A phenylalanine sits on a loop at an otherwise mostly helical site on the target, an Amycolatopsis protein containing an RNA polymerase sigma factor 70 region 4 type 2 domain. The binder is a 67-residue minibinder. Every structure and outcome here comes from computation, so effects on binding are educated guesses rather than measurements.

Target sequence: MSLRKRYYVELARFAVKLGASVPDARAFADDAVAELVVRPLKDPGRDPVRNERPWLYRTVRQMVMSARRHRQRFDDRDIGQLGDRLCQTTWGAPDLHLEAVETLRAIGALPEDQAHAVTLSVAGHSMDTIAEILDISVSAAKQRVSRGRRRLLANLEGRDR

Starting binder sequence: MSKEKEERLKKLLNIFEEGAKEIEEELEKEKPDPKFSREQQKNLAELLKEAIELTKTRLKKVKKENQ

Structure prediction before any mutation:
């Protein structure tokens, strides 16, 4: 049985219990399982995770707490006011206003480390430069950018129904 | 239906691009925006840059699906 089948549901429930939205909780659970799976492939010399369940729970908790710290820079009122400014009601598209606000909120919900890496990638920095700025390996920078972008797309595509 | 999503994403991209331009122009002025401090404006400008790139990625995906 795959690690995802074994742990995904309980990890997502745990994230919701910590205050994450359901889409965020699903993403956190997926990301935590993925991190455990790729860890020995990325760094074969690193000691293996001895107790996977406590490690996964700690990882999900860290993701939830990081997302809360990122949101503290942008409370929902500030994002809503930005959305109102961008979409002024005279443009006549209230559903477009909602989509703009939801897009900004999805970005604001990223774990801080992923948000920083995605922001630097958007600014046009190479992965080598991002790694230097953040004082992390190039592999870690690539992973943070990839995870942040994937998570944003999953959240927004899940809402397009 | 997918073509309607493509048109919506184009409009959304324009909103974020015009908003980012406006905020960056406000950052160059001496008078701060009364609703946002300079630090908030800088952070919101970065948030809008991320929204622009995300929307471009979504638009590329929808354009391929419409082919």

At the outset, the binder's first helix lays Leu12, Ile15 and Phe16 against a patch around target Leu86, Leu96 and Ala100. Its second helix runs from the loop phenylalanine, target Phe74, past Ile107 to Leu153 and Leu156. Each trial mutates the baseline, meaning the best binder so far.

Trial 1. A colleague thinks N43M with L54M, both in the second helix, would bind more poorly than the baseline. Is that so?

Prediction: Yes, the pair is expected to weaken binding. Met43 touches target Phe74 just as Asn43 does. Met54 keeps target Leu152 and Leu153 but gives up Ile107 and Leu156. Branched leucine may fill this hydrophobic spot better than flexible methionine, although neither mutation is tested alone.

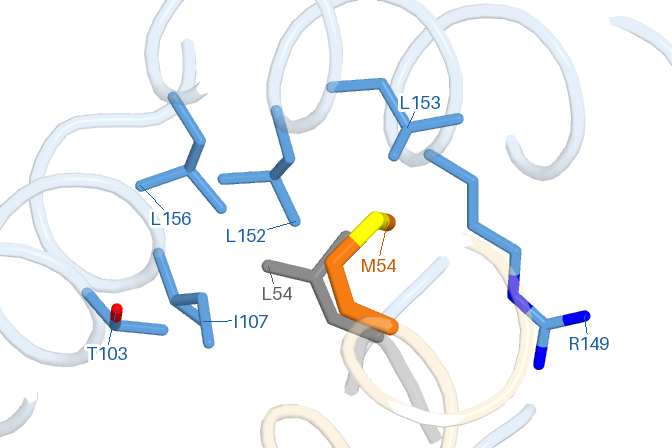
L54M near target Ile107, Leu152, Leu153 and Leu156, with the old side chain gray, the new one orange and target residues blue. These views use one predicted model apiece and draw its polar contacts as dashes; the description keeps to bonds found in a majority of the models.

Trial 2. Would a variant with R8Q and L12V in the first helix outcompete the baseline?

Prediction: Plausibly not; they look evenly matched. Gln8 still touches target Glu99 but lacks arginine's salt bridge, and the shorter Val12 keeps Glu99 while losing Leu96 and Ala100. Binder Lys5 now pairs with Glu99 and binder Lys11 reaches Leu96, which may compensate. The baseline stays.

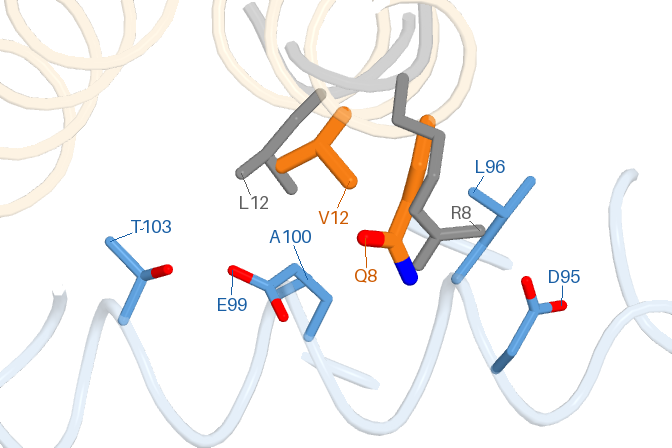
L12V and R8Q near target Leu96, Glu99 and Ala100.

Trial 3. Rate K11P in the first helix with A51N in the second: helps, hurts or neutral?

Prediction: It hurts badly, and the binder can no longer be placed reliably. Originally Lys11 only grazes target Leu96, and Ala51 grazes Thr103, Leu104 and Ile107. Proline could disrupt the helix, while asparagine brings a larger, polar group to a mostly hydrophobic surface. Either could be responsible.

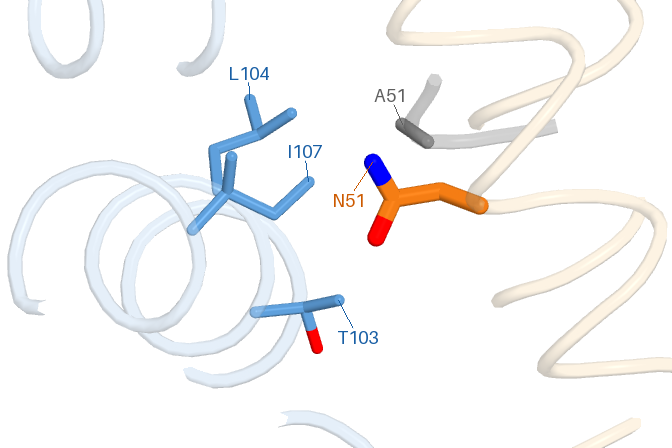
A51N near target Thr103, Leu104 and Ile107.

Trial 4. In the model, does L9N in the first helix tighten or loosen the complex?

Prediction: It loosens the modelled complex greatly, leaving no dependable binding arrangement. Leu9 hardly meets target Glu99, so interface contacts do not explain this. Leucine may support the binder's own fold, a job for which polar, helix-disfavoring asparagine is poorly suited.

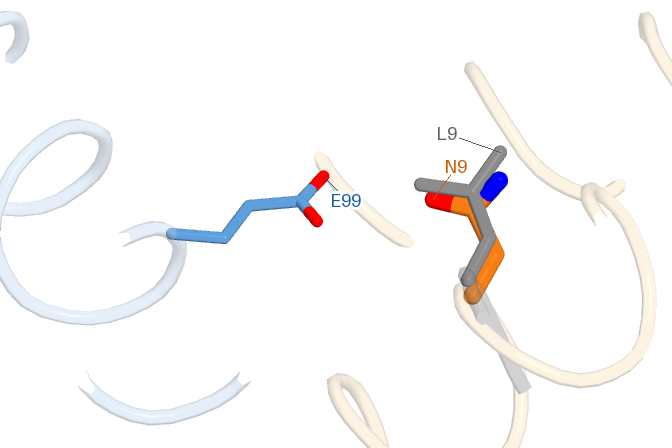
L9N near target Glu99.

Trial 5. My colleague expects E50H, in the second helix, to weaken binding. Do you agree?

Prediction: No, computed binding is comparable, and the baseline stays. Glu50 lies against target Ile107, Val118 and Thr119, hydrogen bonding to Thr119, including its backbone. His50 keeps Ile107 and a hydrogen bond to Thr119, but loses Val118 and the backbone bond. The negative charge appears dispensable.

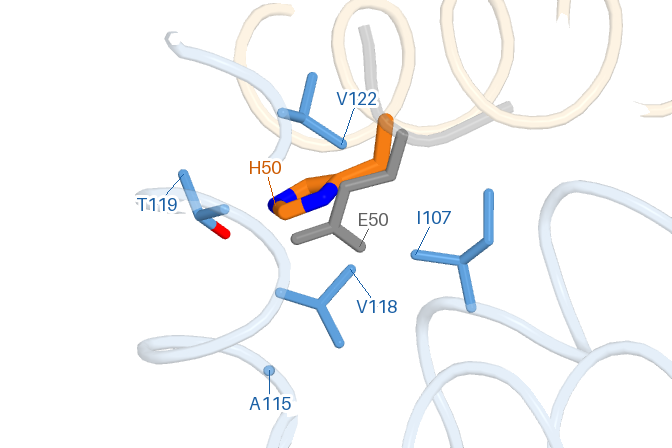
E50H near target Ile107, Val118 and Thr119.

Trial 6. Would F36Y in the connecting loop, with R58I in the second helix, beat the baseline?

Prediction: No, it would plausibly lose. The binder shifts, and the ring at 36 moves from target Gln81 to Arg85. Ile58 retains contact with target Leu153 and Leu156 but cannot replace arginine's salt bridges to Glu99, Glu157 and Asp160. Lost charge pairing is a likely cost, though the loop mutation may contribute.

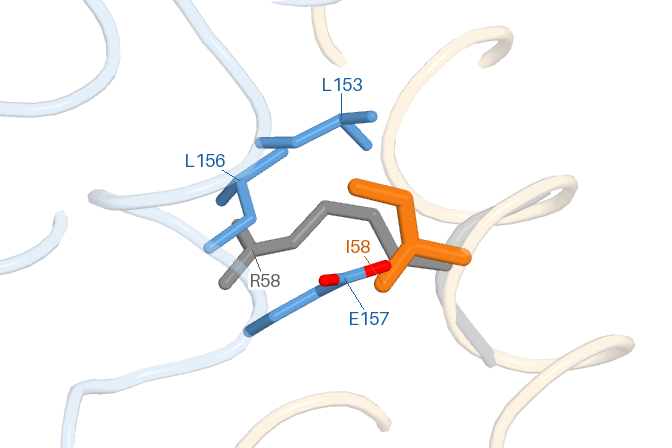
R58I near target Leu153, Leu156 and Glu157, with the old binder overlaid on the new pose.

Trial 7. How does I15F, in the first helix, rate?

Prediction: It hurts. Ile15 nestles against target Leu86, Cys87 and Leu96. Phe15 keeps Cys87 and reaches Thr90 and Ala100, but leaves both leucines. The ring is also hydrophobic, so the problem is probably its shape.

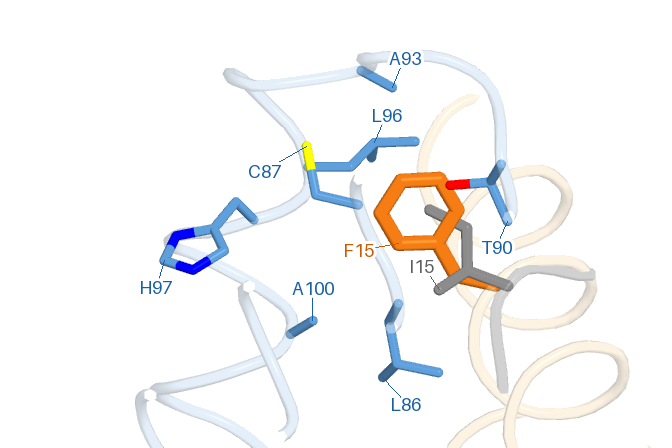
I15F near target Leu86, Cys87, Thr90, Leu96 and Ala100.

Trial 8. Does K61R, late in the second helix, tighten or loosen the modelled complex?

Prediction: Neither, so the baseline stays. Lys61 only brushes target Glu157, whereas Arg61 rests against Leu153. The charge is conserved, and the added contact at the edge of the interface seems to count for little.

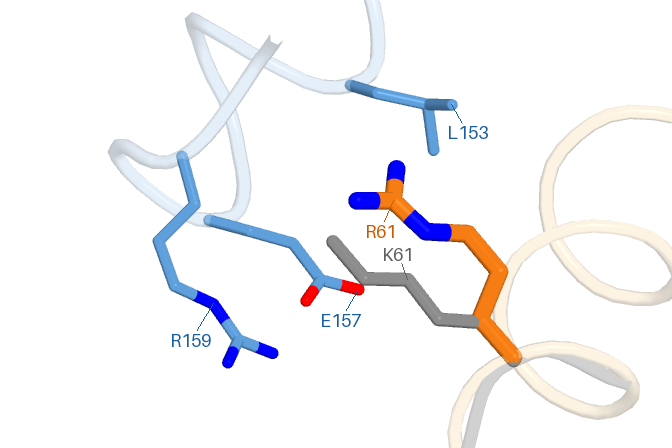
K61R near target Leu153 and Glu157.

Trial 9. Is a colleague justified in expecting poorer binding from L44R with R58K, both in the second helix?

Prediction: Yes, predicted binding is weaker. Like Leu44, Arg44 touches target Leu82, but it loses Phe74, and its new salt bridge to Asp78 comes with a positive charge close to Arg85. Lys58 keeps only target Leu156, losing Leu153 and the bridges to Glu99, Glu157 and Asp160. Repulsion at 44 and lysine's shorter reach at 58 could both matter.

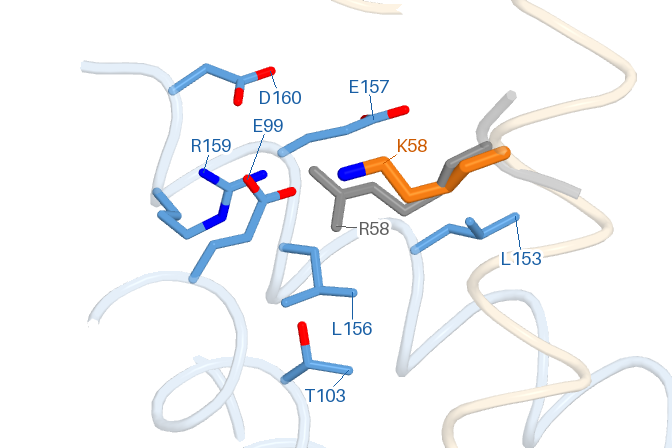
R58K near target Glu99, Leu153, Leu156, Glu157 and Asp160.

Trial 10. Would E22P in the first helix, with E53D in the second, outcompete the baseline?

Prediction: Yes, plausibly it would, and this pair becomes the baseline. Glu22 scarcely reaches target Arg85, and Pro22 has no lasting target contact. Asp53 keeps glutamate's contact with target Val122 and adds a salt bridge to Arg149. The shorter side chain may position its charge better, but an effect of proline on the binder's shape cannot be excluded.

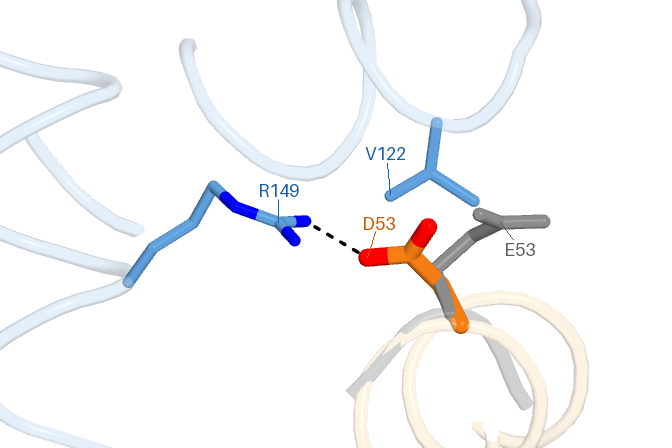
E53D near target Val122 and Arg149.

Trial 11. Is I15Q, in the first helix, helpful, harmful or neutral?

Prediction: It is very harmful. In this baseline, Ile15 touches target Leu86, Cys87, Trp91 and Leu96. Gln15 keeps the leucines and hydrogen bonds to Thr90, but loses Cys87 and Trp91; binder Arg58 also parts from target Glu157. The hydrogen bond probably cannot repay burying a polar amide. Together with I15F, this suggests a need for both hydrophobicity and compact shape.

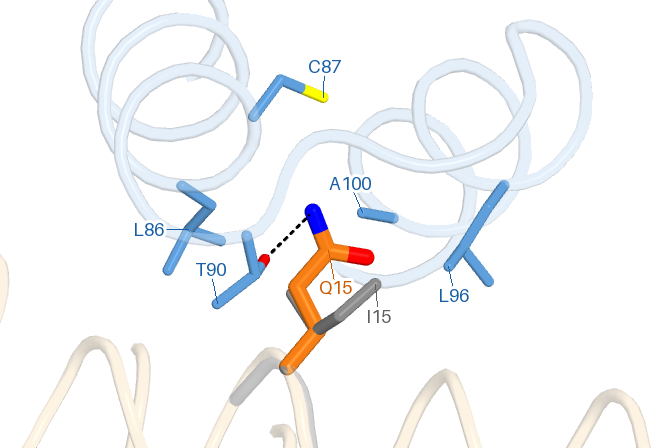
I15Q near target Leu86, Cys87, Thr90 and Leu96, with the old binder overlaid on the new pose.

Trial 12. In the model, is the complex tighter or looser with G19Y in the first helix?

Prediction: The modelled complex is much looser. Gly19 just skims target Leu86. Tyr19 presses against Arg85 and Leu86, while binder Leu48 loses its own contact with Leu86. The bulky ring may act as a wedge where glycine allows a close approach.

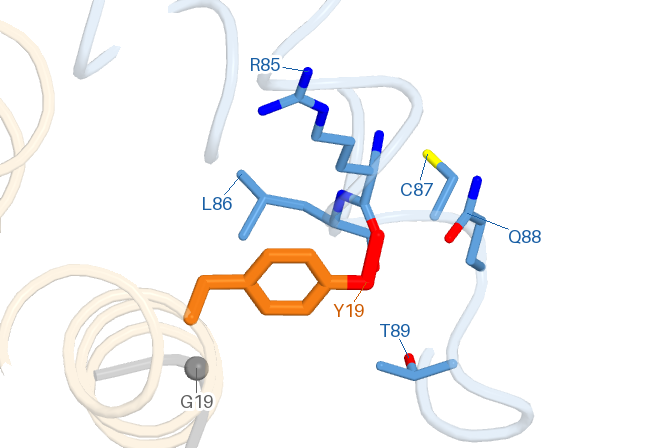
G19Y near target Arg85 and Leu86.

Trial 13. A colleague suspects that L47N, in the second helix, binds more poorly. What is your opinion?

Prediction: Expected binding is indeed far poorer. Leu47 fits among target Phe74, Leu104 and Ile107. Asn47 abandons them and hydrogen bonds to target Lys17, and binder Leu54 also loses Ile107. A polar amide appears unable to replace leucine in this hydrophobic center.

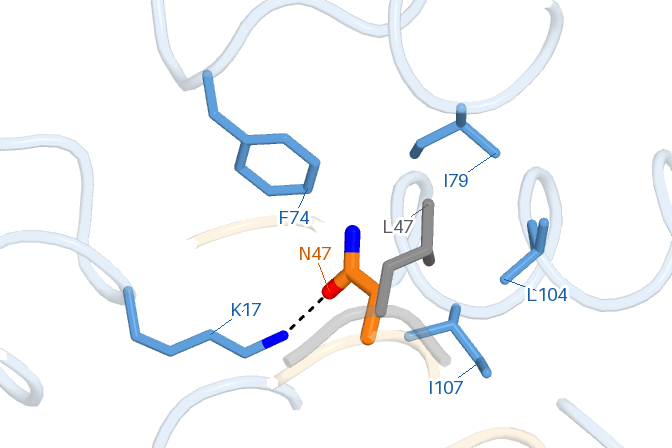
L47N near target Lys17, Phe74, Leu104 and Ile107, with the old binder overlaid on the new pose.

Trial 14. Would L9M, in the first helix, win a competition with the baseline?

Prediction: Plausibly not; they are about level, and the baseline stays. Like leucine, Met9 is only marginally in touch with target Glu99, though salt bridges rearrange elsewhere. Tolerating methionine but not asparagine fits the idea that the binder's own fold needs a hydrophobic, helix-friendly residue here.

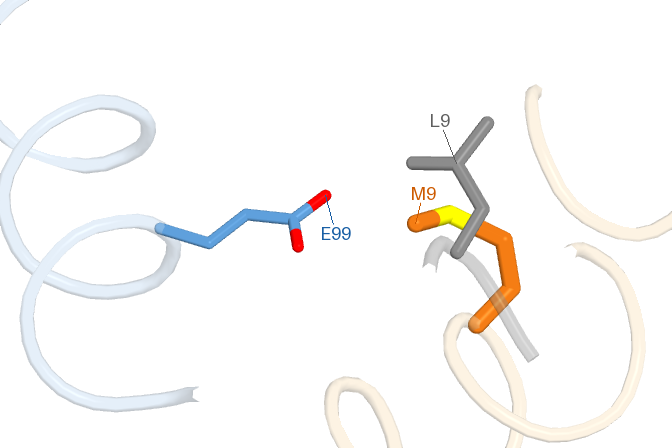
L9M near target Glu99.

Trial 15. Rate E50F, in the second helix: helps, hurts or neutral?

Prediction: It helps, and is carried into the baseline. Before the mutation, Glu50 touches target Ile107, Thr119 and Val122 and hydrogen bonds to Thr119. Phe50 gives up Thr119 and Val122 to sit among Ile107, Leu110, Val118 and Leu152. Filling this hydrophobic pocket seems worth more than the hydrogen bond, which could also explain why polar histidine offers no gain.

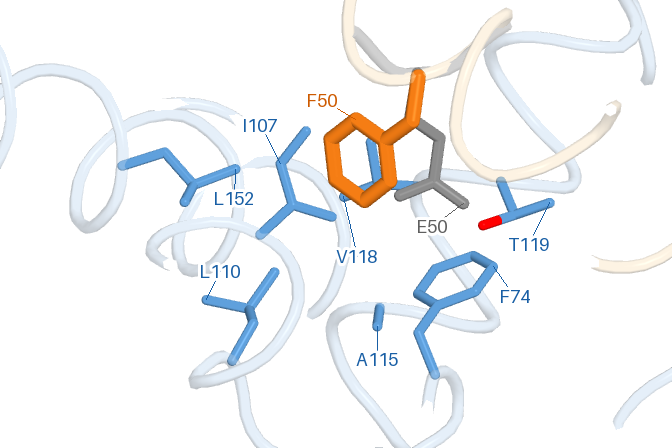
E50F near target Ile107, Leu110, Val118, Thr119 and Leu152.

Trial 16. Does E46Y, in the second helix, tighten or loosen the computed complex?

Prediction: It loosens the computed complex. Glu46 forms a salt bridge with target Arg73 and touches Phe74 and Thr119. Tyr46 keeps Phe74 and gains Ala123, but loses Thr119 and the bridge. Beside a loop bearing arginines, an acid apparently serves better than a ring.

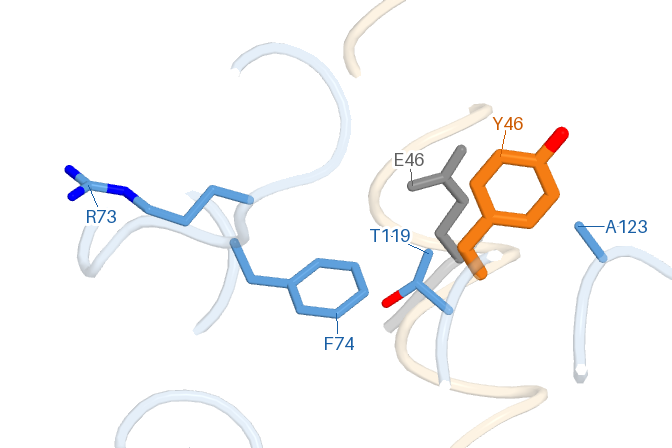
E46Y near target Arg73, Phe74, Thr119 and Ala123.

Trial 17. My colleague believes L44Y with F50I, both in the second helix, would bind more poorly. Is that true?

Prediction: No, predicted binding is stronger, and both mutations enter the baseline. Leu44 at this stage touches only target Asp78; Tyr44 adds Leu82 and a hydrogen bond to Gln81, so its ring and hydroxyl seem suited to this mixed surface. Ile50 keeps target Ile107 and Val118, exchanging Leu110 and Leu152 for Phe74, Thr119 and Val122. The pocket thus stays hydrophobically filled, but the credit cannot be divided between the mutations.

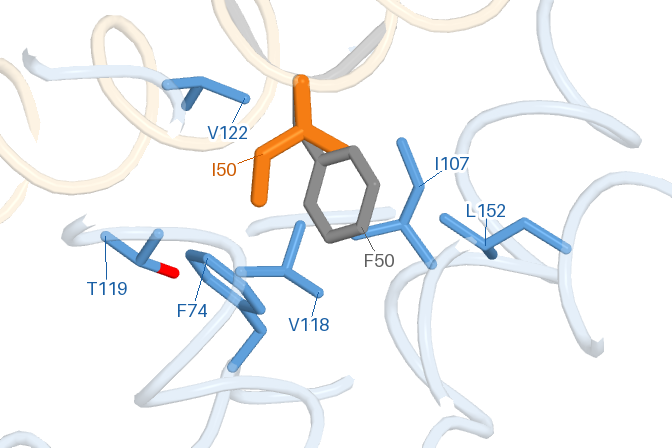
F50I near target Phe74, Ile107, Val118, Thr119, Val122 and Leu152, with the old binder overlaid on the new pose.

Trial 18. Would R8K, in the first helix, outcompete the baseline?

Prediction: Plausibly not; they look closely matched, so Arg8 stays. Its salt bridge to target Glu99 gives way to lysine's glancing contact with Leu96 and Glu99. As with Gln8 in trial 2, losing this bridge seems to cost little.

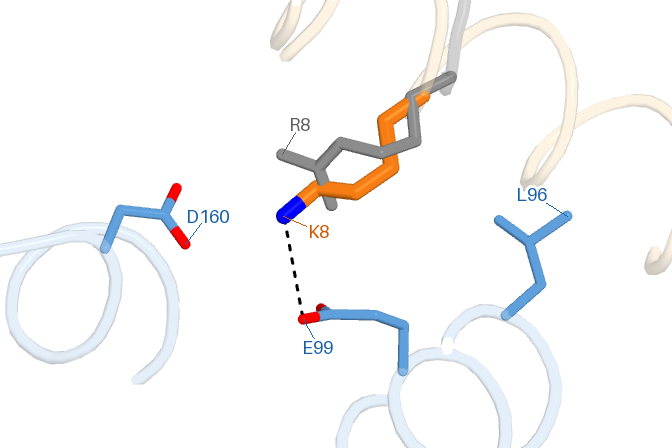
R8K near target Leu96 and Glu99.

The best design comes from trial 17 and differs from the start by E22P, L44Y, E50I and E53D. It is predicted to bind far better than the starting binder, with a confidently modelled interface.

Final binder sequence: MSKEKEERLKKLLNIFEEGAKPIEEELEKEKPDPKFSREQQKNYAELLKIAIDLTKTRLKKVKKENQ

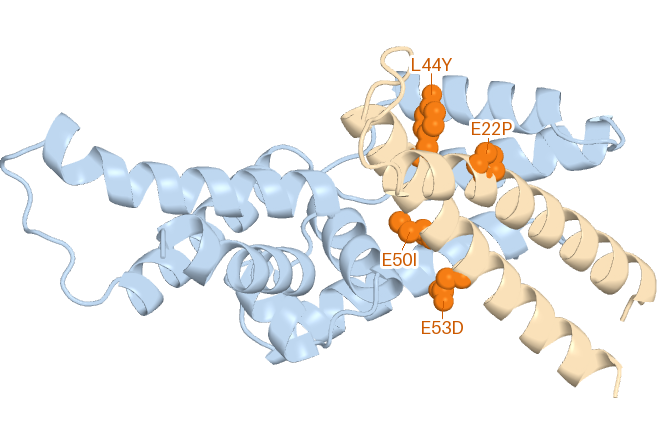
The whole final complex, with the target pale blue, the binder pale orange and side chains that differ from the start as orange spheres.

For this target, the predictions favor a hydrophobic center with well-placed polar groups around it. On the binder's first helix, Ile15 and Phe16 cover the patch around target Leu86, with compact isoleucine preferred at 15. On the second, Leu47 and a hydrophobic residue at 50 meet target Phe74 and Ile107, while Leu48 covers Leu82 and Leu86, and Leu54 meets Leu152, Leu153 and Leu156.

Around that center, the predictions favor binder Glu46 beside target Arg71 and Arg73. Judging from paired mutations, they also favor binder Tyr44 by target Gln81, binder Asp53 by target Arg149, and binder Arg58 between target Glu99 and Glu157. Binder positions 8 and 61 appear more forgiving.

The predictions argue against polar amides at binder positions 9, 15 and 47, and aromatic rings at 15, 19 and 46. Less certainly, they discourage proline at 11, asparagine at 51, methionine at 54 and a positive charge at 44, close to target Arg85.